The binder covered a surface of a BolA family transcriptional regulator from Apansporoblastina where a helix, bearing both charged and hydrophobic side chains, lies beside a strand and several histidines.

Target sequence: MSLNLQKEISEAIKNYFGFCTLKVENLSYLHVGHKSMKDVNSLETHFKIKIKSKKFNGQSEVERHRMIYKIIDFAFKKGLHAIEMDCESDLE

The starting design was a helical minibinder of 80 residues: QSAREFLDEVFDDLEAYVPPEQRGAYDALRDRRRREGVRSIAAIEELHAELEAIFGDRFVSRLRAVVRELKARLAAEARQ

This is the structural model for those sequences.
């Protein structure tokens, strides 16, 4: 199987954050019936990320999201359409 | 950082993702918000809806975080 975008996203995040708590969930099956959506990489288009890391300490929610989006920008070119994220510091 | 500067950074971050068919709407929105800012809860909610119309479901969590930050900044400015 060549459906490896979830793995690439997970690896990119782990490479930047190092030790962290990371869950990546493929939610693409919830969006297959979307009337406006055409299949381009329909099996890996929507993900949810939950990440906890001390690298988020002192950063606002917007700053945390910006950090993740920069790390995974490559994925939008490979079929990623949307990502939901919950970015927690280890002090929260 | 002012709310105006924060909002300008938000638009900078989103610029690369503007769908071609939404370029006109996006540019008009950015220009209007640069002139007017967002000075009420109603204006912030309108901005949220306008950005969702441009980007669809692509940035749900990101736009939600932007809205929260704008509301927090508005509340902080009202106390000064």
């Amino acid at each position: 199987m060549s459906l490896n975008l979830q793995k690439e996203i997970s690896e990119a995040i782990k490479n930047y954050f190092g030790f962290c708590t990371l869950k990546v969930e493929n939610l693409s099956y919830l969006h297959v019936g979307h009337k406006s959506m055409k299949d381009v990489n329909s099996l890996e288009t929507h993900f949810k990320i939950k990440i906890k890391s001390k690298k988020f300490n002192g950063q606002s929610e917007v700053e945390r999201h910006r950090m993740i989006y920069k790390i995974i920008d490559f994925a939008f070119k490979k079929g990623l359409h949307a990502i939901e994220m919950d970015c927690e510091s280890d002090l929260e | 950082q002012s709310a105006r500067e924060f909002l300008d950074e938000v638009f900078d971050d989103l610029e690369a993702y503007v769908p071609p068919e939404q370029r006109g709407a996006y540019d008009a929105l950015r220009d209007r918000r640069r002139r007017e800012g967002v000075r009420s809860i109603a204006a912030i909610e309108e901005l949220h809806a306008e950005l969702e119309a441009i980007f669809g479901d692509r940035f749900v969590s990101r736009l939600r975080a932007v809205v929260r930050e704008l509301k927090a900044r508005l509340a902080a400015e009202a106390r000064q």

All structures and effects on binding described here came from computation, and none was measured in an experiment.

In the starting model, the binder's first helix placed Phe6 against the target's Val62, Glu9 and Asp13 against its Arg66, and Tyr17 against its Asp73. A binder loop carrying Asp57, Arg58 and Phe59 reached the target's His46, His81, Phe76 and Tyr69. The binder's fourth helix completed the interface with Ser61, Arg62, Ala65 and Arg68. Each design below was made from the running best and compared with it.

## Design 1: F6E+D13G+F59T+A65Y

Four interface residues changed together. Phe6 had rested on the target's Val62, Asp13 had formed a salt bridge with its Arg66, Phe59 had met its Tyr69, and Ala65 its Glu61. The set was predicted to diminish binding sharply, and the binder could not be placed reliably. Losing two aromatic rings and a charge pair is a plausible cause, though no single replacement can be blamed.

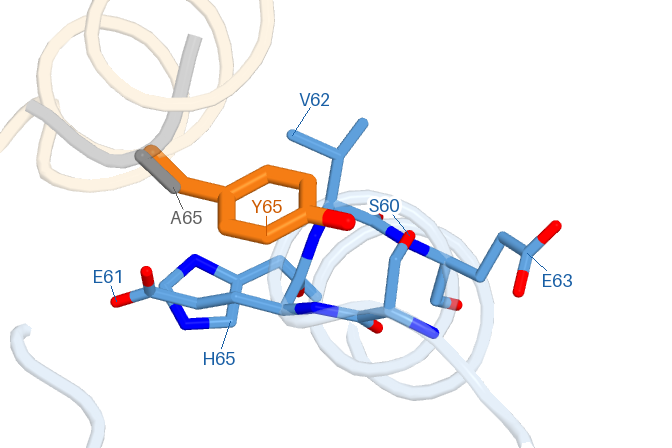
A65Y, overlaid on the earlier pose, with the old side chain gray, the new one orange, and target residues including Glu61, Val62 and His65 blue. Only one of the repeated predictions is pictured each time, with dashes for its possible hydrogen bonds; the text goes by what most predictions agree on, which may be fewer bonds.

## Design 2: Y17M+D27E+I41L+R68A

Tyr17 had hydrogen-bonded to the target's Asp73 and Arg68 had paired with its Glu61, while the binder's Asp27 and Ile41 had no lasting contact. These replacements were predicted to be damaging. The binding geometry became uncertain, perhaps because methionine and alanine cannot supply the same polar partners for two acidic groups.

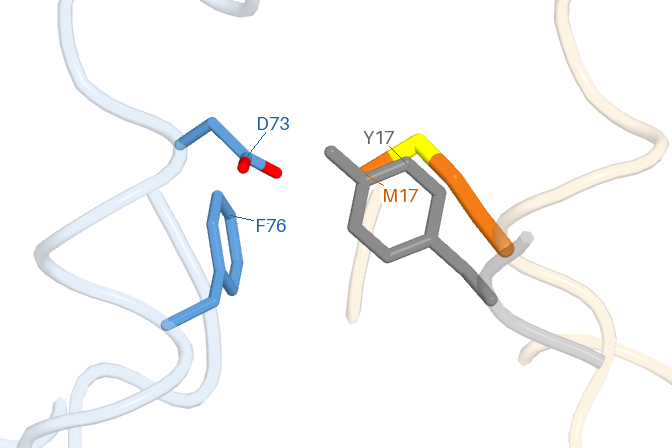
Y17M beside the target's Asp73 and Phe76.

## Design 3: S61T

Ser61, in the fourth helix, had lain against the target's strand at Glu84 and Met85, hydrogen-bonding to the Met85 backbone. Threonine was predicted to boost binding greatly, and this design became the running best. Thr61 kept both the bond and the packing with the target's Met85. Its extra methyl group may fill space or steady the hydroxyl, although the contacts alone do not explain so large a gain.

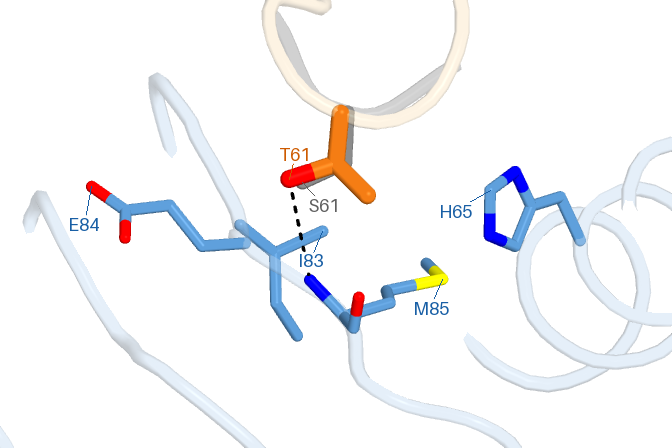
S61T with the target's His65, Ile83, Glu84 and Met85.

## Design 4: D57K+R58W+T61Y+R68K

Asp57 had hydrogen-bonded to the target's His46 and His81, and Arg58 had touched its Phe76 and bonded to its His81 backbone. Thr61 had held the target's Met85, and Arg68 its Glu61. A severe loss of binding was predicted, with no dependable model of the complex. A charge reversal and two bulky rings probably disrupted this cluster of hydrogen bonds.

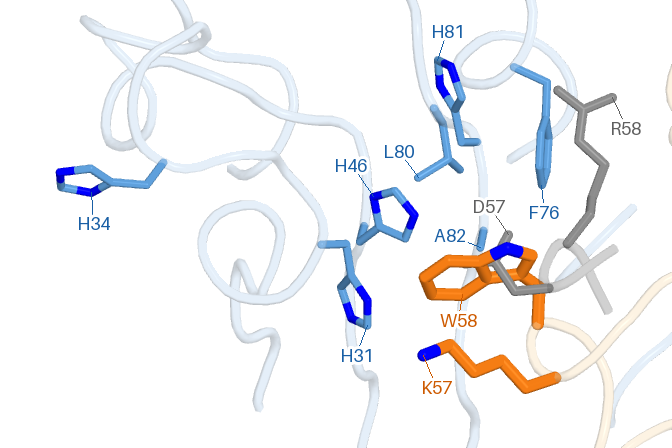
R58W and D57K near the target's His46, Phe76 and His81.

## Design 5: F59W

The loop residue Phe59 had leaned on the target's Tyr69. Enlarging it to tryptophan was predicted to be highly damaging. Trp59 reached both Tyr69 and Phe76 of the target, and binder Thr61 gained contact with target Glu84. However, the binder lost the packing of Asp13 on target Arg66, that of Tyr17 on target Phe76, and the bond from Asp57 to target His46. The larger ring seems to have made room for itself at the expense of other contacts.

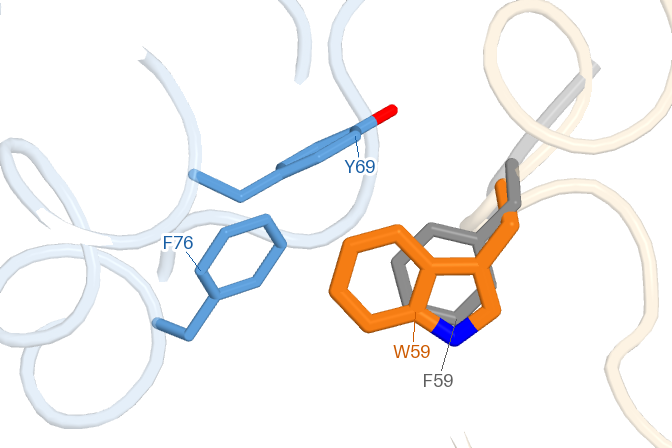
F59W with the target's Tyr69 and Phe76.

## Design 6: F6Y+R58K+F59Y+A65P

Before replacement, Phe6 touched the target's Val62, Arg58 its Phe76 and His81, Phe59 its Tyr69, and Ala65 its Glu61. The combination was predicted to diminish binding greatly and gave no trustworthy placement. Proline lacks the backbone NH that a helix needs, so it may have distorted the fourth helix, but its effect was not separated from the others.

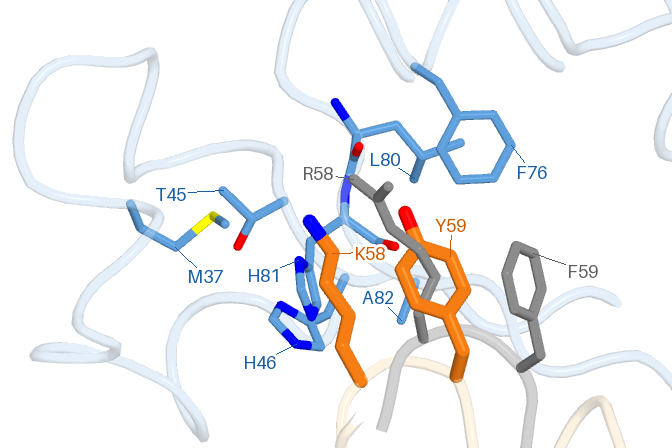
R58K and F59Y, overlaid on the earlier pose, near the target's His46, Phe76 and His81.

## Design 7: F59V

Here Phe59, the partner of the target's Tyr69, became the smaller valine. The change was predicted to be very damaging. Val59 still touched that tyrosine, and the binder's Tyr17 now did too. Keeping a contact is not the same as keeping its quality: a short, branched side chain probably covers much less of the tyrosine than a flat ring does.

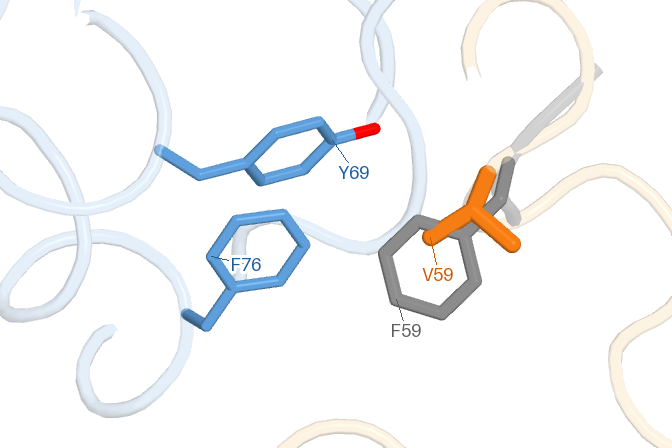
F59V beside the target's Tyr69 and Phe76.

## Design 8: Y17F+D57E+F59W+R62M

Tyr17 had engaged the target's Asp73 and Phe76, and Asp57 its His46 and His81. The binder's Phe59 and Arg62 had shared target Tyr69, with the arginine close to the like charge of target Arg66. Binding was predicted to diminish steeply, and no clear arrangement emerged. F59W had been unfavorable alone, and removing the hydroxyl from binder Tyr17 may have added to the cost.

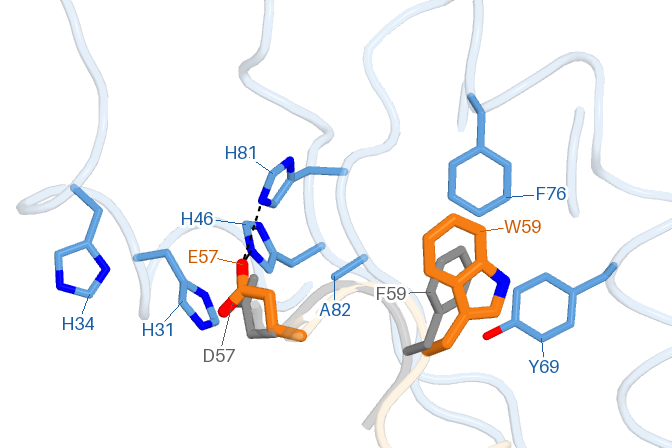
D57E and F59W among the target's His46, Tyr69, Phe76 and His81.

## Design 9: Y17E+D57T+F59K+R62M

The same four positions, which had faced the target's Asp73, Phe76, His46, His81 and Tyr69, received another combination. It was predicted to be severely damaging and left the binder's position unresolved. Glutamate near the target's Asp73 would invite repulsion and lysine is a poor substitute for a packing ring, so both may have contributed.

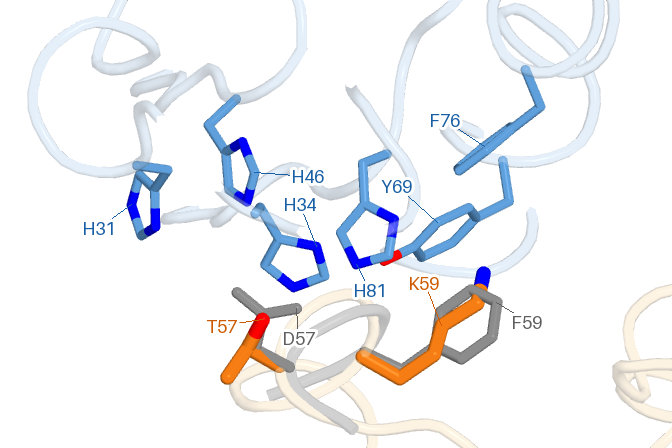
D57T and F59K, overlaid on the earlier pose, with the target's His46, Tyr69 and His81.

## Design 10: D57N+F59V+R68W+E69A

Asp57 had bonded to the target's His46 and His81, Phe59 had met its Tyr69, and Arg68 its Glu61. The binder's Glu69 had only grazed target Val62. Together the replacements were predicted to diminish binding markedly. New contacts could not be assigned with confidence, but the set included the already unfavorable F59V and removed a salt bridge, which could account for the loss.

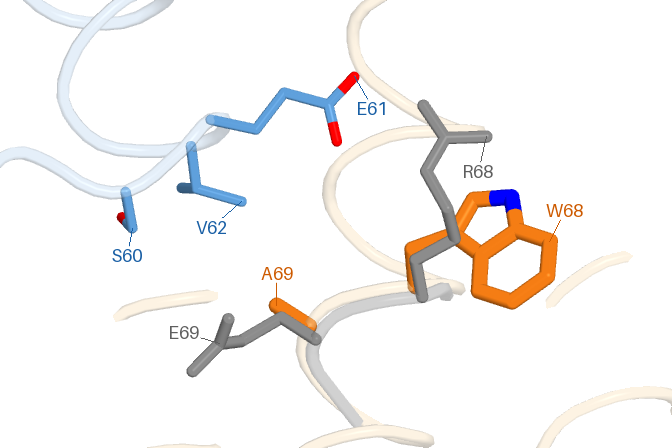
R68W and E69A, overlaid on the earlier pose, by the target's Ser60, Glu61 and Val62.

## Design 11: R62F

The binder's Arg62 had lain on the target's Tyr69 while holding its positive charge near the target's Arg66. Phenylalanine was predicted to be advantageous, and it joined Thr61 in the running best. Phe62 nestled against the target's Val62, His65 and Tyr69, and its backbone hydrogen-bonded to that histidine. Binder Thr61 also gained a bond to target His65 and shifted its packing from target Met85 to Glu84. The likely benefit was twofold: relief of charge repulsion and fuller coverage of the target helix.

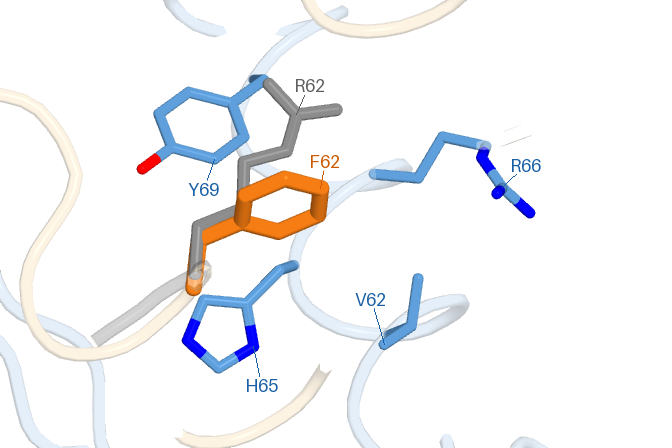
R62F with the target's Val62, His65, Arg66 and Tyr69.

## Design 12: F59I

Isoleucine replaced Phe59, which still rested on the target's Tyr69. This was predicted to diminish binding. Ile59 kept the contact, but binder Tyr17 lost its bond to target Asp73, and binder Arg58 exchanged its bond to the target's His81 backbone for a backbone-to-backbone bond with its Ile83. Taken with tryptophan and valine, the result suggests that this position needs the size and shape of phenylalanine as well as its hydrophobicity.

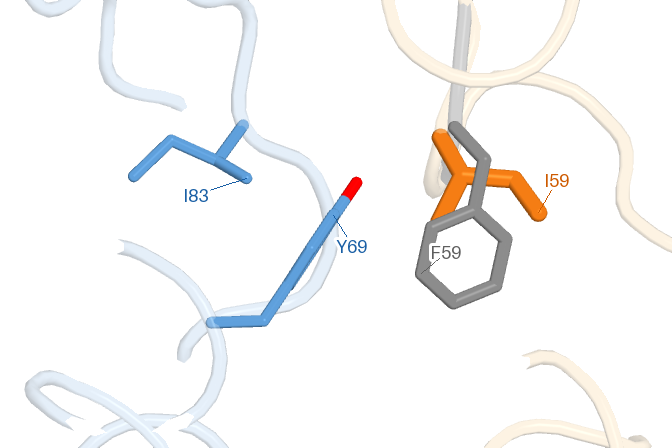
F59I with the target's Tyr69 and Ile83.

## Design 13: R68K

Arg68, in the fourth helix, had formed a salt bridge with the target's Glu61. Lysine was predicted to be tolerated, leaving binding essentially unchanged, and the running best kept arginine. Lys68 made the same bridge, so the positive charge appears to matter more than the group that carries it.

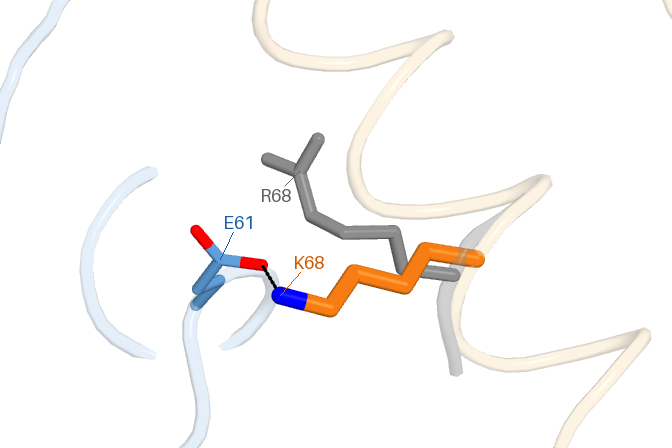
R68K opposite the target's Glu61.

## Design 14: R58Y

In the running best, the loop residue Arg58 lay against the target's His81 and hydrogen-bonded to its backbone. Tyrosine was predicted to be strongly damaging. Tyr58 preserved the packing but lost the bond. A rigid ring probably cannot deliver a donor to that backbone as the long, flexible arginine can.

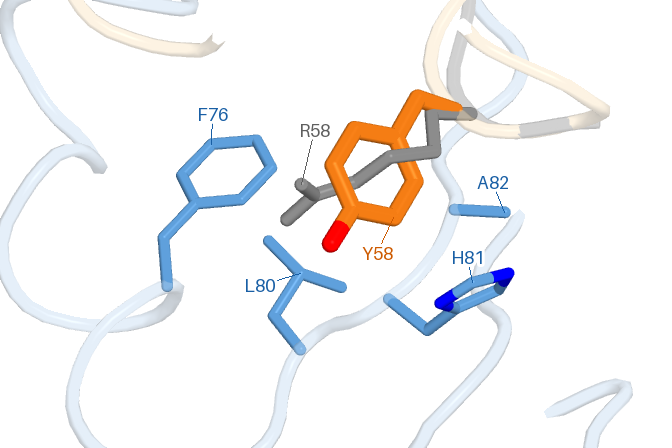
R58Y near the target's Phe76, Leu80, His81 and Ala82.

## Design 15: F6I+D57E+F59H+F62R

Phe6 had touched the target's Val62, Asp57 its His46 and His81, Phe59 its Tyr69, and Phe62 its Val62, His65 and Tyr69. The four replacements were predicted to diminish binding.

Glu57 kept both histidine bonds and reached the target's His34, while His59 bonded to its Tyr69 and touched its Phe76. Yet Ile6 made no lasting contact, and Arg62 again sat near target Arg66. Among other shifts, binder Thr61 lost its bond to target His65, and binder Arg58 its bond to target His81. Undoing R62F probably explains part of the decline, despite the added loop contacts.

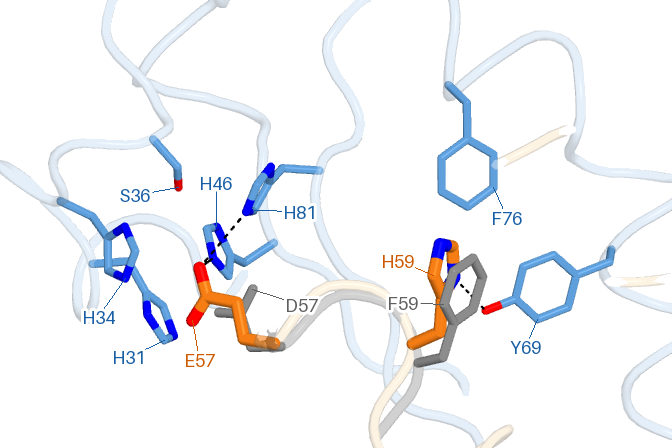
D57E and F59H with the target's His34, His46, Tyr69, Phe76 and His81.

## Design 16: E15D+P20A+D27E+R34L

The binder's Glu15, in the first helix, and Pro20, Asp27 and Arg34, in the second, had no persistent contact with the target. Replacing them was predicted to boost binding, and all four replacements entered the running best. The new residues did not engage the target either, and the only added contact was packing of binder Thr61 against target His65. An effect on the binder's own fold is possible, but the contacts offer little explanation and single out no replacement.

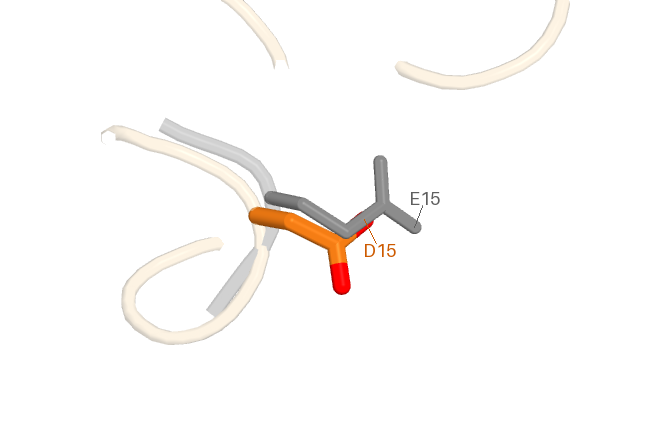
E15D, with no target residue near enough to be drawn.

## Design 17: D13E+Y17F+F62I+R68Y

Asp13 and Arg68 had formed salt bridges with the target's Arg66 and Glu61, respectively. Tyr17 had engaged the target's Asp73 and Phe76, and Phe62 its Val62, His65 and Tyr69. The set was predicted to be highly damaging, and the complex could not be modelled with confidence. The simultaneous loss of a hydroxyl, a well-seated ring and a positive charge is a reasonable explanation.

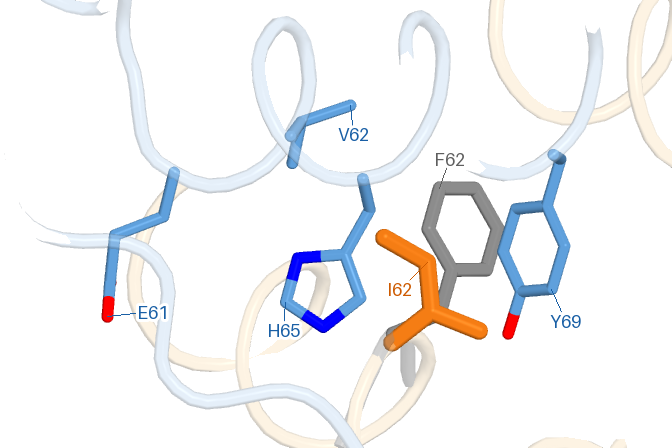
F62I, overlaid on the earlier pose, with the target's Glu61, Val62, His65 and Tyr69.

## What the predictions favored

The best design overall was design 16, which carried E15D+P20A+D27E+R34L+S61T+R62F and was predicted to bind far better than the start.

Final sequence: QSAREFLDEVFDDLDAYVPAEQRGAYEALRDRRLREGVRSIAAIEELHAELEAIFGDRFVTFLRAVVRELKARLAAEARQ

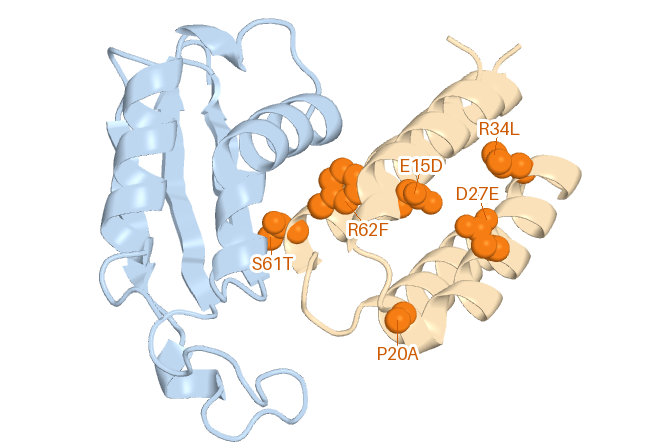
The final complex, with the target pale blue, the binder pale orange, and side chains that differ from the start as orange spheres.

The clearest preferences lay in the binder's loop and fourth helix. The predictions favored threonine at position 61, bonded to the target's His65 and Met85 backbone, and phenylalanine at 62, covering the target's Val62, His65 and Tyr69. They also favored phenylalanine at binder position 59, against that same tyrosine, and arginine at 58, reaching the target's His81 backbone. At binder position 68, either arginine or lysine suited target Glu61.

Around this core, the best design retained Asp57 for the target's His46 and His81, Tyr17 for its Asp73 and Phe76, Glu9 and Asp13 for its Arg66, Phe6 for its Val62, and Ala65 for its Glu61 and Val62. None of these was replaced alone, so their individual importance is less certain.

The predictions argued against arginine at binder position 62, beside the target's Arg66, against a larger ring or a branched aliphatic side chain at 59, and against giving up the hydrogen bond at 58. Every design that replaced several interface residues at once was predicted to bind less well, whereas the gains came from single replacements at the interface and from one set outside it.